Designing a minibinder for a Dictyobacter bL12 domain protein

The target, a Dictyobacter protein containing a large ribosomal subunit protein bL12 C-terminal domain: MHIFGGFKNRSQQWEPEKPSFTSLQEEIVWDLTYKGKIFAIKTYRVRTGVGLREAKQAVESIERELKAAANPYMDTDKLQSMVQAGQKLQAIKYYREMTGVGLKEAKEAVDWLGASLCNR

The starting 92-residue minibinder: MTLSEFYFYLKDSFKNGEISSFEAQSELLSFIEDNGLLDKAIEDEDEDEKFDFLADMQEALRFYLNNGGNLEEDFEEELEEYFEEKYAEYFQ

Modelled complex:
Amino acid sequence: MHIFGGFKNRSQQWEPEKPSFTSLQEEIVWDLTYKGKIFAIKTYRVRTGVGLREAKQAVESIERELKAAANPYMDTDKLQSMVQAGQKLQAIKYYREMTGVGLKEAKEAVDWLGASLCNR
Amino acid sequence: MTLSEFYFYLKDSFKNGEISSFEAQSELLSFIEDNGLLDKAIEDEDEDEKFDFLADMQEALRFYLNNGGNLEEDFEEELEEYFEEKYAEYFQ
Repeated sequence: MHIFGGFKNRSQQWEPEKPSFTSLQEEIVWDLTYKGKIFAIKTYRVRTGVGLREAKQAVESIERELKAAANPYMDTDKLQSMVQAGQKLQAIKYYREMTGVGLKEAKEAVDWLGASLCNR
Repeated sequence: MTLSEFYFYLKDSFKNGEISSFEAQSELLSFIEDNGLLDKAIEDEDEDEKFDFLADMQEALRFYLNNGGNLEEDFEEELEEYFEEKYAEYFQ
């Protein structure tokens, strides 16, 4: 019997280990990519000592630069996962960011997707 | 009850074991929709700040829930103060 039970990945969920960063901007980019905006704001606050509003503005500026540099394609599986997890506002935000439509159109699309996932 | 009061109620209910993570997220969304806050936020397509506030609040709840309700008090207090101020500003 192996005490180590197999050399399975120590991550029991999709949680990549966070690298060490010297650059604050690189750390915030990593946090935005793998943890989300609220986590990135917390990191920025800790690293800089500024208040929430200043941290939020700084993180959002970095986020805008990332989106401007990206050539995004809508990941339909990601969109469906958000809807199924009850993250409707995040799904609307994602749909809008990927398609360029207005909020009303994005909400209608997400509502339609939600109804489609529940129907047989 | 204000959105910020309901947000704090959901956090407490989750931490006390009264509702699941999924229930807390669903109830927040239901509150936002039932009180017309989402419709108000999208009524002017050029004004993203109200929608972004609602989306940030949902993400903040998810962050709290994914950490089992064990977040740093200073950060949570700053978020609470921010959400109360923005709710009053956007949805009085």

The mostly helical site spans two stretches of the target, Tyr34 to Glu60 and Gly86 to Lys107. All structures and binding effects here are a model's guesses, presumably reasonable but not measured. Each design is compared with the incumbent, the best so far. Replaced residues always belong to the binder, and the partners they touch to the target.

1. The starting binder has no reliable placement, so Glu45, Asp56, Phe63 and Glu72 have no assignable partners. Does E45M/D56N/F63Y/E72M make it stickier to the target? No, it is predicted to be less sticky. The variant cannot be placed either, leaving no contacts to explain the decline.

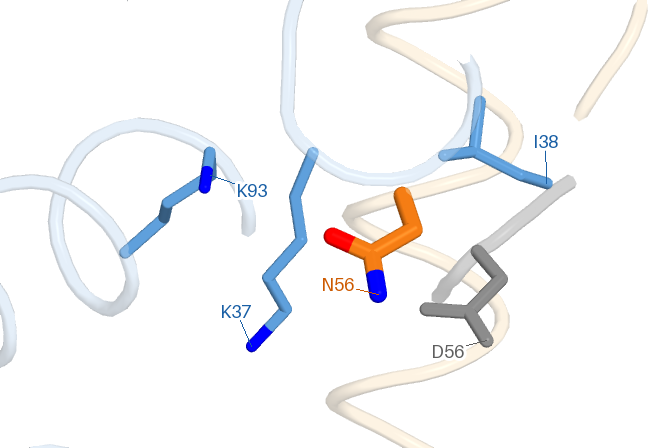
D56N near target Lys37, Ile38 and Lys93, with the old binder laid onto the new pose; old side chains are gray, new ones orange and target residues blue. In every panel, a dashed line is a polar contact in that particular model; some don't hold up in repeat predictions, and the text doesn't count them.

2. Asn66 and Lys86, in the fourth and fifth helices, likewise lack assignable partners. Suppose someone swaps in N66E/K86E: is that an upgrade? Yes, a predicted upgrade, and both replacements carry forward. The binder now settles into a pose, with Glu86 forming a salt bridge to target Arg53 and Glu66 making no lasting contact. Added negative charge may suit this lysine- and arginine-rich surface, though neither replacement can be credited alone.

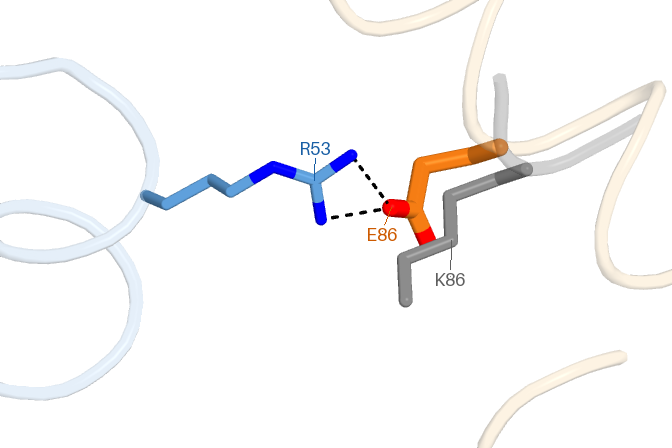
K86E beside target Arg53.

3. Leu38 rests against target Leu89 and Lys107, and Ile42 against Leu103, Lys104 and Lys107. Leu54 grazes Leu89, while Gln58 contacts Gln87 and Leu89 and hydrogen-bonds to the backbone of Gly86 and Leu89. What's the likely effect of L38A/I42A/L54W/Q58R? Likely a large loss in binding. The pose becomes uncertain, perhaps because the alanines strip away hydrophobic packing or the bulkier newcomers crowd the site.

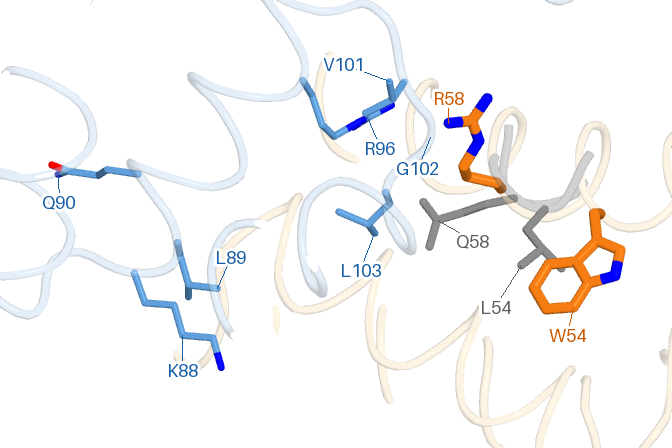
Q58R and L54W amid target Lys88, Leu89, Gln90, Arg96 and Leu103.

4. Ala60 sits against target Ile38, and Glu86 pairs with Arg53. Is the A60I/E86L variant a poorer binder than the incumbent? Yes, poorer in the prediction, with no dependable pose. Isoleucine may not fit where alanine does, but its effect is entangled with the change at 86.

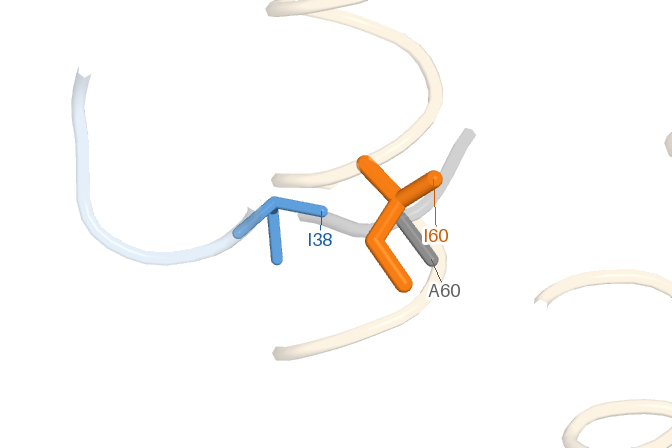
A60I beside target Ile38.

5. Tyr82 lies against target Leu52, Arg53 and Lys56, hydrogen-bonding to the last; Glu86 bridges to Arg53. Does Y82D/E86Q make the binder stickier? No, it is modelled as about equally sticky. Asp82 keeps only Leu52, Gln86 just brushes Lys56, and binder Glu33 leaves Lys88. Neither the ring nor the Arg53 bridge seems essential.

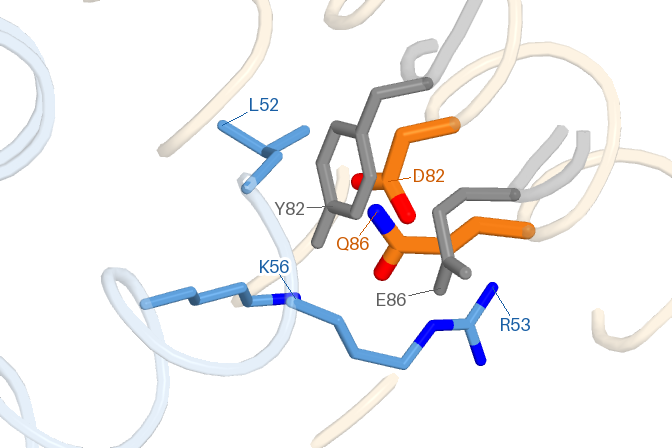
Y82D and E86Q with target Leu52, Arg53 and Lys56.

6. Phe63 leans on target Phe39. Glu78 forms a salt bridge with Arg45, touches Leu52 and hydrogen-bonds to its backbone. Would swapping in F63I/E78L be an upgrade? No, a steep predicted downgrade, without a trustworthy pose. Losing the aromatic contact at 63 could contribute, or leucine may fit poorly at 78.

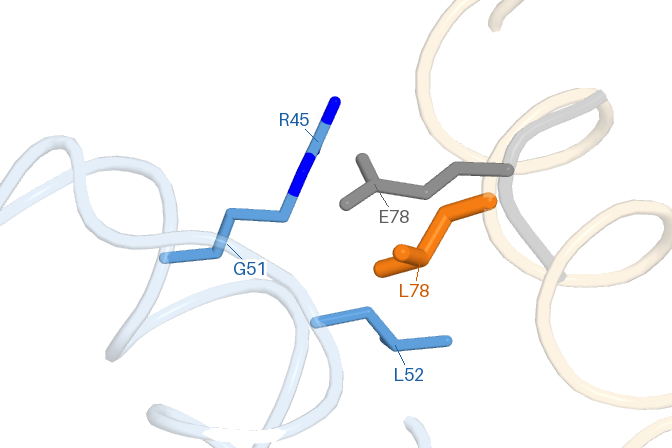
E78L near target Arg45, Gly51 and Leu52, with the variant laid onto the earlier pose.

7. Ile42 meets target Leu103, Lys104 and Lys107, and Glu72 touches Lys42; Met57 and Phe83 have no regular partners. What's the likely effect of I42V/M57Y/E72D/F83L? Likely a loss in binding, and the placement is no longer clear. Valine may under-fill the spot at 42, or the replacements at 57 and 83 may disturb the binder's own packing.

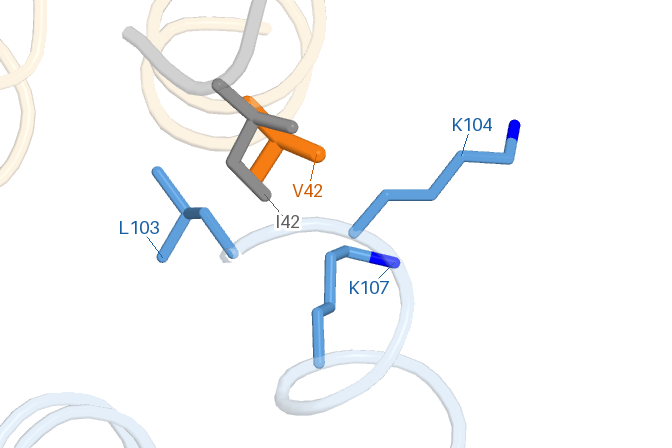
I42V with target Leu103, Lys104 and Lys107.

8. Glu33 pairs with target Lys88 but lies near Asp111, and Phe51 nestles among Leu89, Ile92, Lys93 and Leu103. Glu59 contacts Gly36 through Ile38, with hydrogen bonds to the backbone, and Glu86 pairs with Arg53. Is E33F/F51V/E59T/E86P a poorer binder than the incumbent? Yes, it is expected to be poorer. No firm pose emerges. Possible causes include three lost acids, a much smaller side chain at 51 and proline in a helix.

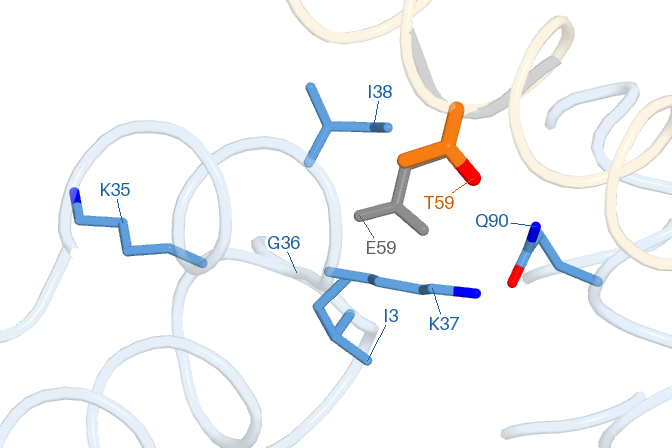
E59T near target Lys35 through Ile38 and Gln90, with the variant laid onto the earlier pose.

9. Arg62 contacts target Gln87, and Tyr82 covers Leu52, Arg53 and Lys56. Does R62A/Y82W make the binder stickier? No, its predicted stickiness is about the same. Trp82 reaches Ile38, Leu52 and Lys56, but Ala62 hardly meets Gln87, and the Glu86 bridge and Glu33 packing disappear. Gains and losses may cancel.

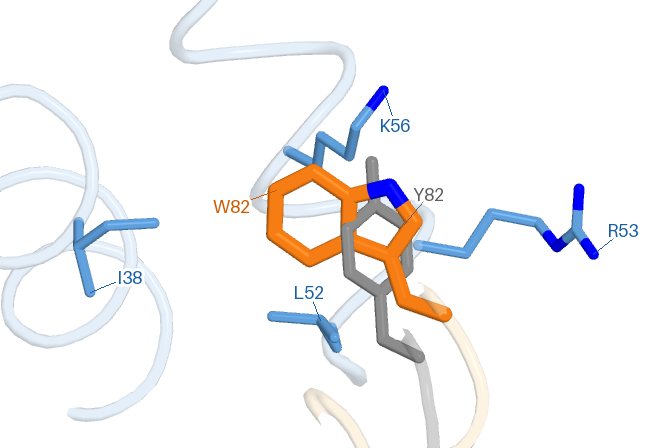
Y82W with target Ile38, Leu52, Arg53 and Lys56.

10. Glu59 hydrogen-bonds to the backbone of target Lys37 and Ile38, while Glu78 engages Arg45 and Leu52. Suppose someone swaps in E59V/E78Y: an upgrade? No, a computed downgrade, with the pose in doubt. Valine's side chain cannot make those hydrogen bonds and is a poor helix former, though Tyr78 may share the blame.

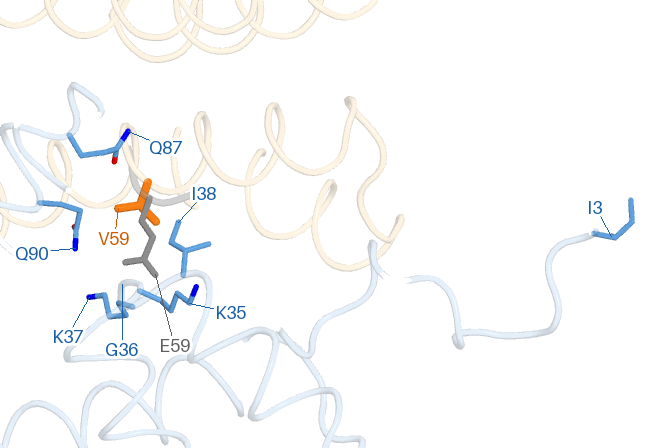
E59V near target Lys35 through Ile38, Gln87 and Gln90.

11. Ala55 hydrogen-bonds through its backbone to target Gln90, and Asp56 pairs with Lys37 close to Glu60. Phe75 touches Ile38, Lys42 and Arg45, and Glu78 holds Arg45 and Leu52. What's the likely effect of A55F/D56E/F75E/E78D? Likely no real change in binding. Phe55 spreads over Leu89, Gln90 and Lys93, while the other three lose steady contact. Its packing, with new hydrogen bonds from binder Glu47 and Glu59, may offset the losses.

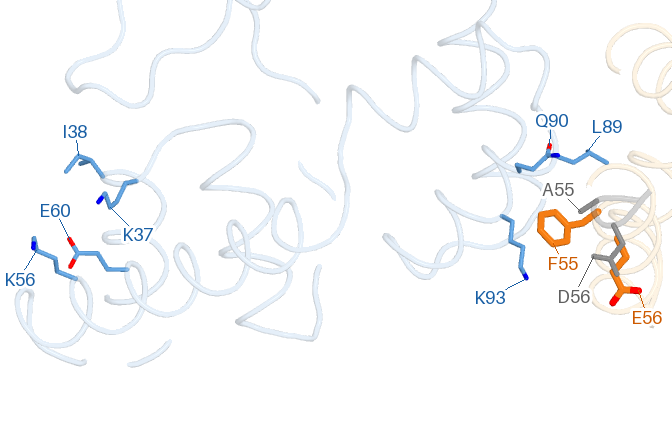
D56E and A55F with target Lys37, Ile38, Glu60, Leu89, Gln90 and Lys93.

12. Glu72 rests on target Lys42, and Glu86 pairs with Arg53. Is E72D/E86K a poorer binder than the incumbent? No, the model finds it equivalent. Asp72 only skims Lys42, Lys86 puts a like charge beside Arg53, and binder Tyr82 loses its hydrogen bond. That lysine can return suggests the Arg53 bridge does not by itself explain design 2.

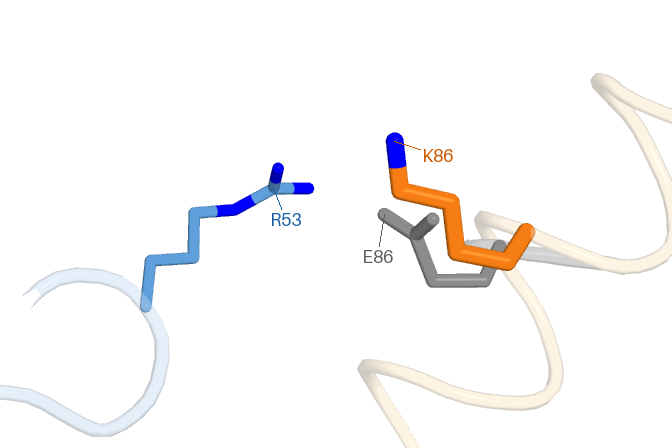
E86K beside target Arg53.

13. Ser4, in the first helix, has no consistent partner, and the loop residue Glu72 touches target Lys42. Does S4L/E72D make the binder stickier? No, about equally sticky by prediction. Neither new residue holds a contact; binder Phe75 gains Leu52 as Glu33 slips off Lys88. Both replaced positions appear peripheral.

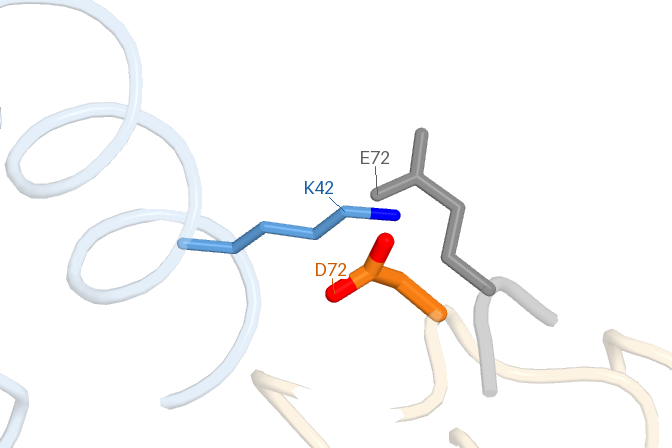
E72D beside target Lys42.

14. Leu29 touches target Lys88, and Glu78 engages Arg45 and Leu52. Would swapping in L29I/E78D be an upgrade? No, it is predicted to be more of a wash. Ile29 adds Leu89, while the shorter Asp78 keeps the Arg45 bridge but loses Leu52. These conservative replacements probably trade small gains for small losses.

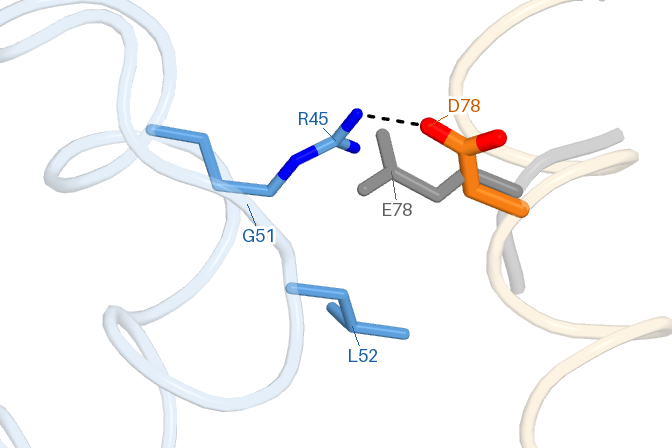
E78D with target Arg45, Gly51 and Leu52.

15. Phe51 sits among target Leu89, Ile92, Lys93 and Leu103, and Gln58 hydrogen-bonds to the backbone of Gly86 and Leu89. What's the likely effect of F51L/Q58F? Likely a loss in binding, with no settled pose. Leucine stays hydrophobic, whereas phenylalanine cannot supply glutamine's hydrogen bonds, so 58 is the stronger suspect.

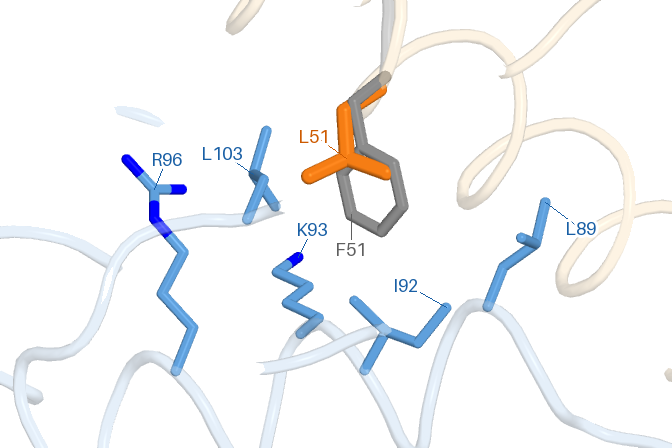
F51L near target Leu89, Ile92, Lys93, Arg96 and Leu103, with the variant laid onto the earlier pose.

16. Leu38 contacts target Leu89 and Lys107, and Phe63 contacts Phe39. Is L38P/F63I a poorer binder than the incumbent? Yes, a poorer one as modelled, and it cannot be placed with confidence. Proline may distort the third helix, and F63I also appears in the weaker design 6.

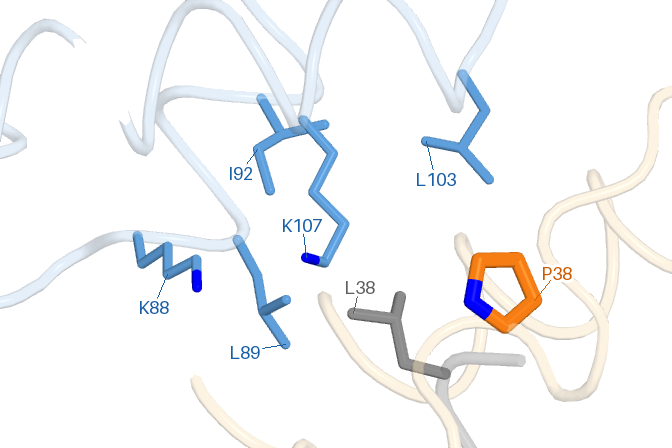
L38P with target Lys88, Leu89, Ile92, Leu103 and Lys107.

17. Glu78 bridges to target Arg45, and both it and Leu79 touch Leu52. Does E78F/L79E make the binder stickier? Yes, it is predicted to be much stickier, and becomes the incumbent. The pose shifts: Phe78 lies against Ile38, Ile41, Lys42, Arg45 and Leu52, while Glu79 has no steady partner. Binder Asp56 gains a bridge to Lys93, and Phe63 meets Thr33 and Tyr34. The ring plausibly fills a hydrophobic patch, yet leucine and tyrosine at 78 appear in weaker designs, so Glu79 may matter too.

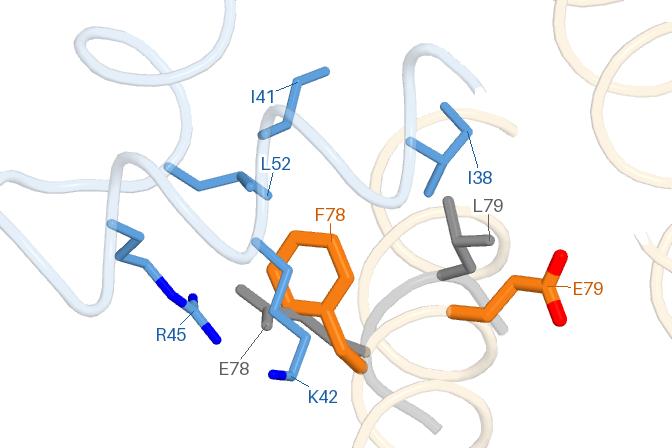
E78F and L79E with target Ile38, Ile41, Lys42, Arg45 and Leu52, the old binder laid onto the new pose.

18. Asp39 grazes target Lys107 and Leu54 grazes Leu89. Glu47 touches Leu103, and Phe51 sits among Leu89, Ile92, Lys93 and Leu103. Suppose someone swaps in D39S/E47R/F51R/L54W: an upgrade? No, a large predicted downgrade. None of the four keeps steady contact, and binder Leu38 loses Leu89. Arginines probably suit this hydrophobic patch, rimmed by positive charges, badly, though Trp54 also features in design 3's decline.

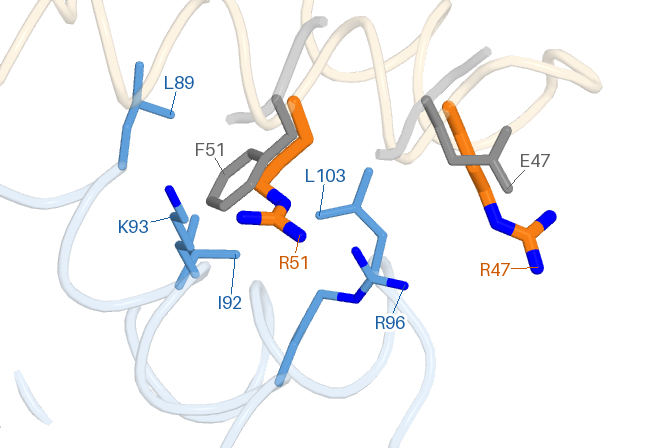
F51R and E47R with target Leu89, Ile92, Lys93, Arg96 and Leu103.

19. Leu37 has no regular partner, and Phe51 occupies the patch by target Leu103. Ala55 hydrogen-bonds through its backbone to Gln90, and Gln58 bonds to the backbone of Gly86, Leu89 and Gln90. What's the likely effect of L37Y/F51L/A55V/Q58H? Likely a gain in binding, and all four are kept. In a shifted pose, Leu51 contacts Ile92, Lys93 and Leu103, Val55 covers Leu89, Gln90 and Lys93, and His58 hydrogen-bonds to Gln90. Tyr37 makes no lasting contact, and binder Glu47 gains a bridge to Arg96. Valine may make up for the smaller residue at 51, while histidine, unlike design 15's phenylalanine, keeps 58 polar.

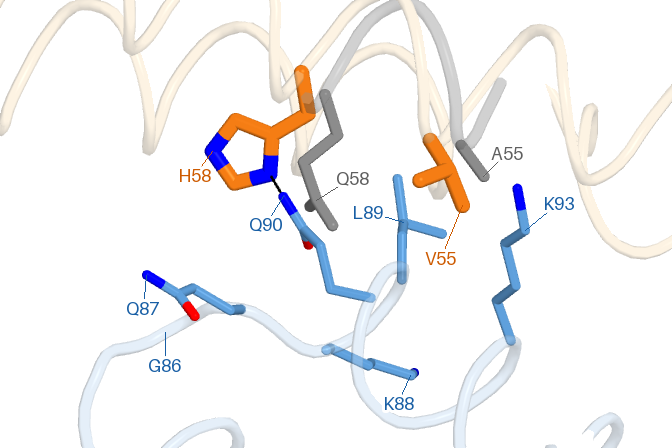
Q58H and A55V with target Gly86 through Gln90 and Lys93.

Design 19 is the best overall, with a confidently modelled interface and far better predicted binding than the start. It carries L37Y/F51L/A55V/Q58H/N66E/E78F/L79E/K86E: MTLSEFYFYLKDSFKNGEISSFEAQSELLSFIEDNGYLDKAIEDEDEDEKLDFLVDMHEALRFYLENGGNLEEDFEEFEEEYFEEEYAEYFQ

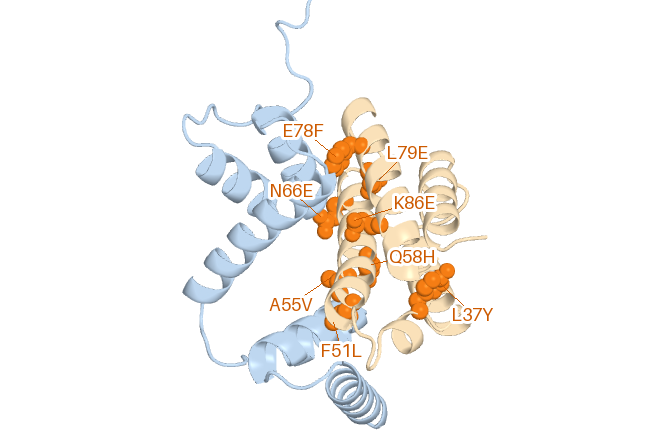
The final complex, with the target pale blue, the binder pale orange and side chains that differ from the start as orange spheres.

So what does this target want? The predictions favor hydrophobic cover for two patches. Binder Leu38, Ile42, Leu51 and Val55 cover the one around target Leu89, Ile92 and Leu103. Binder Phe78, flanked by the more replaceable Phe75 and Tyr82, covers the one around Ile38, Ile41 and Leu52. Between them, the predictions favor hydrogen-bonding side chains at 58 and 59, which end up meeting target Gln90.

Acids suit the rim: binder Glu47 and Asp48 pair with Arg96, Asp52 with Lys93, Asp56 with Lys37, Asp74 with Lys42 and Glu81 with Arg45, although individual bridges can be dispensable. The predictions lean against shrinking 38 or 42, arginine at 47 or 51, tryptophan at 54, isoleucine at 63, nonpolar residues at 58 or 59, and prolines in helices. Each caution comes from combined replacements, so none is established in isolation.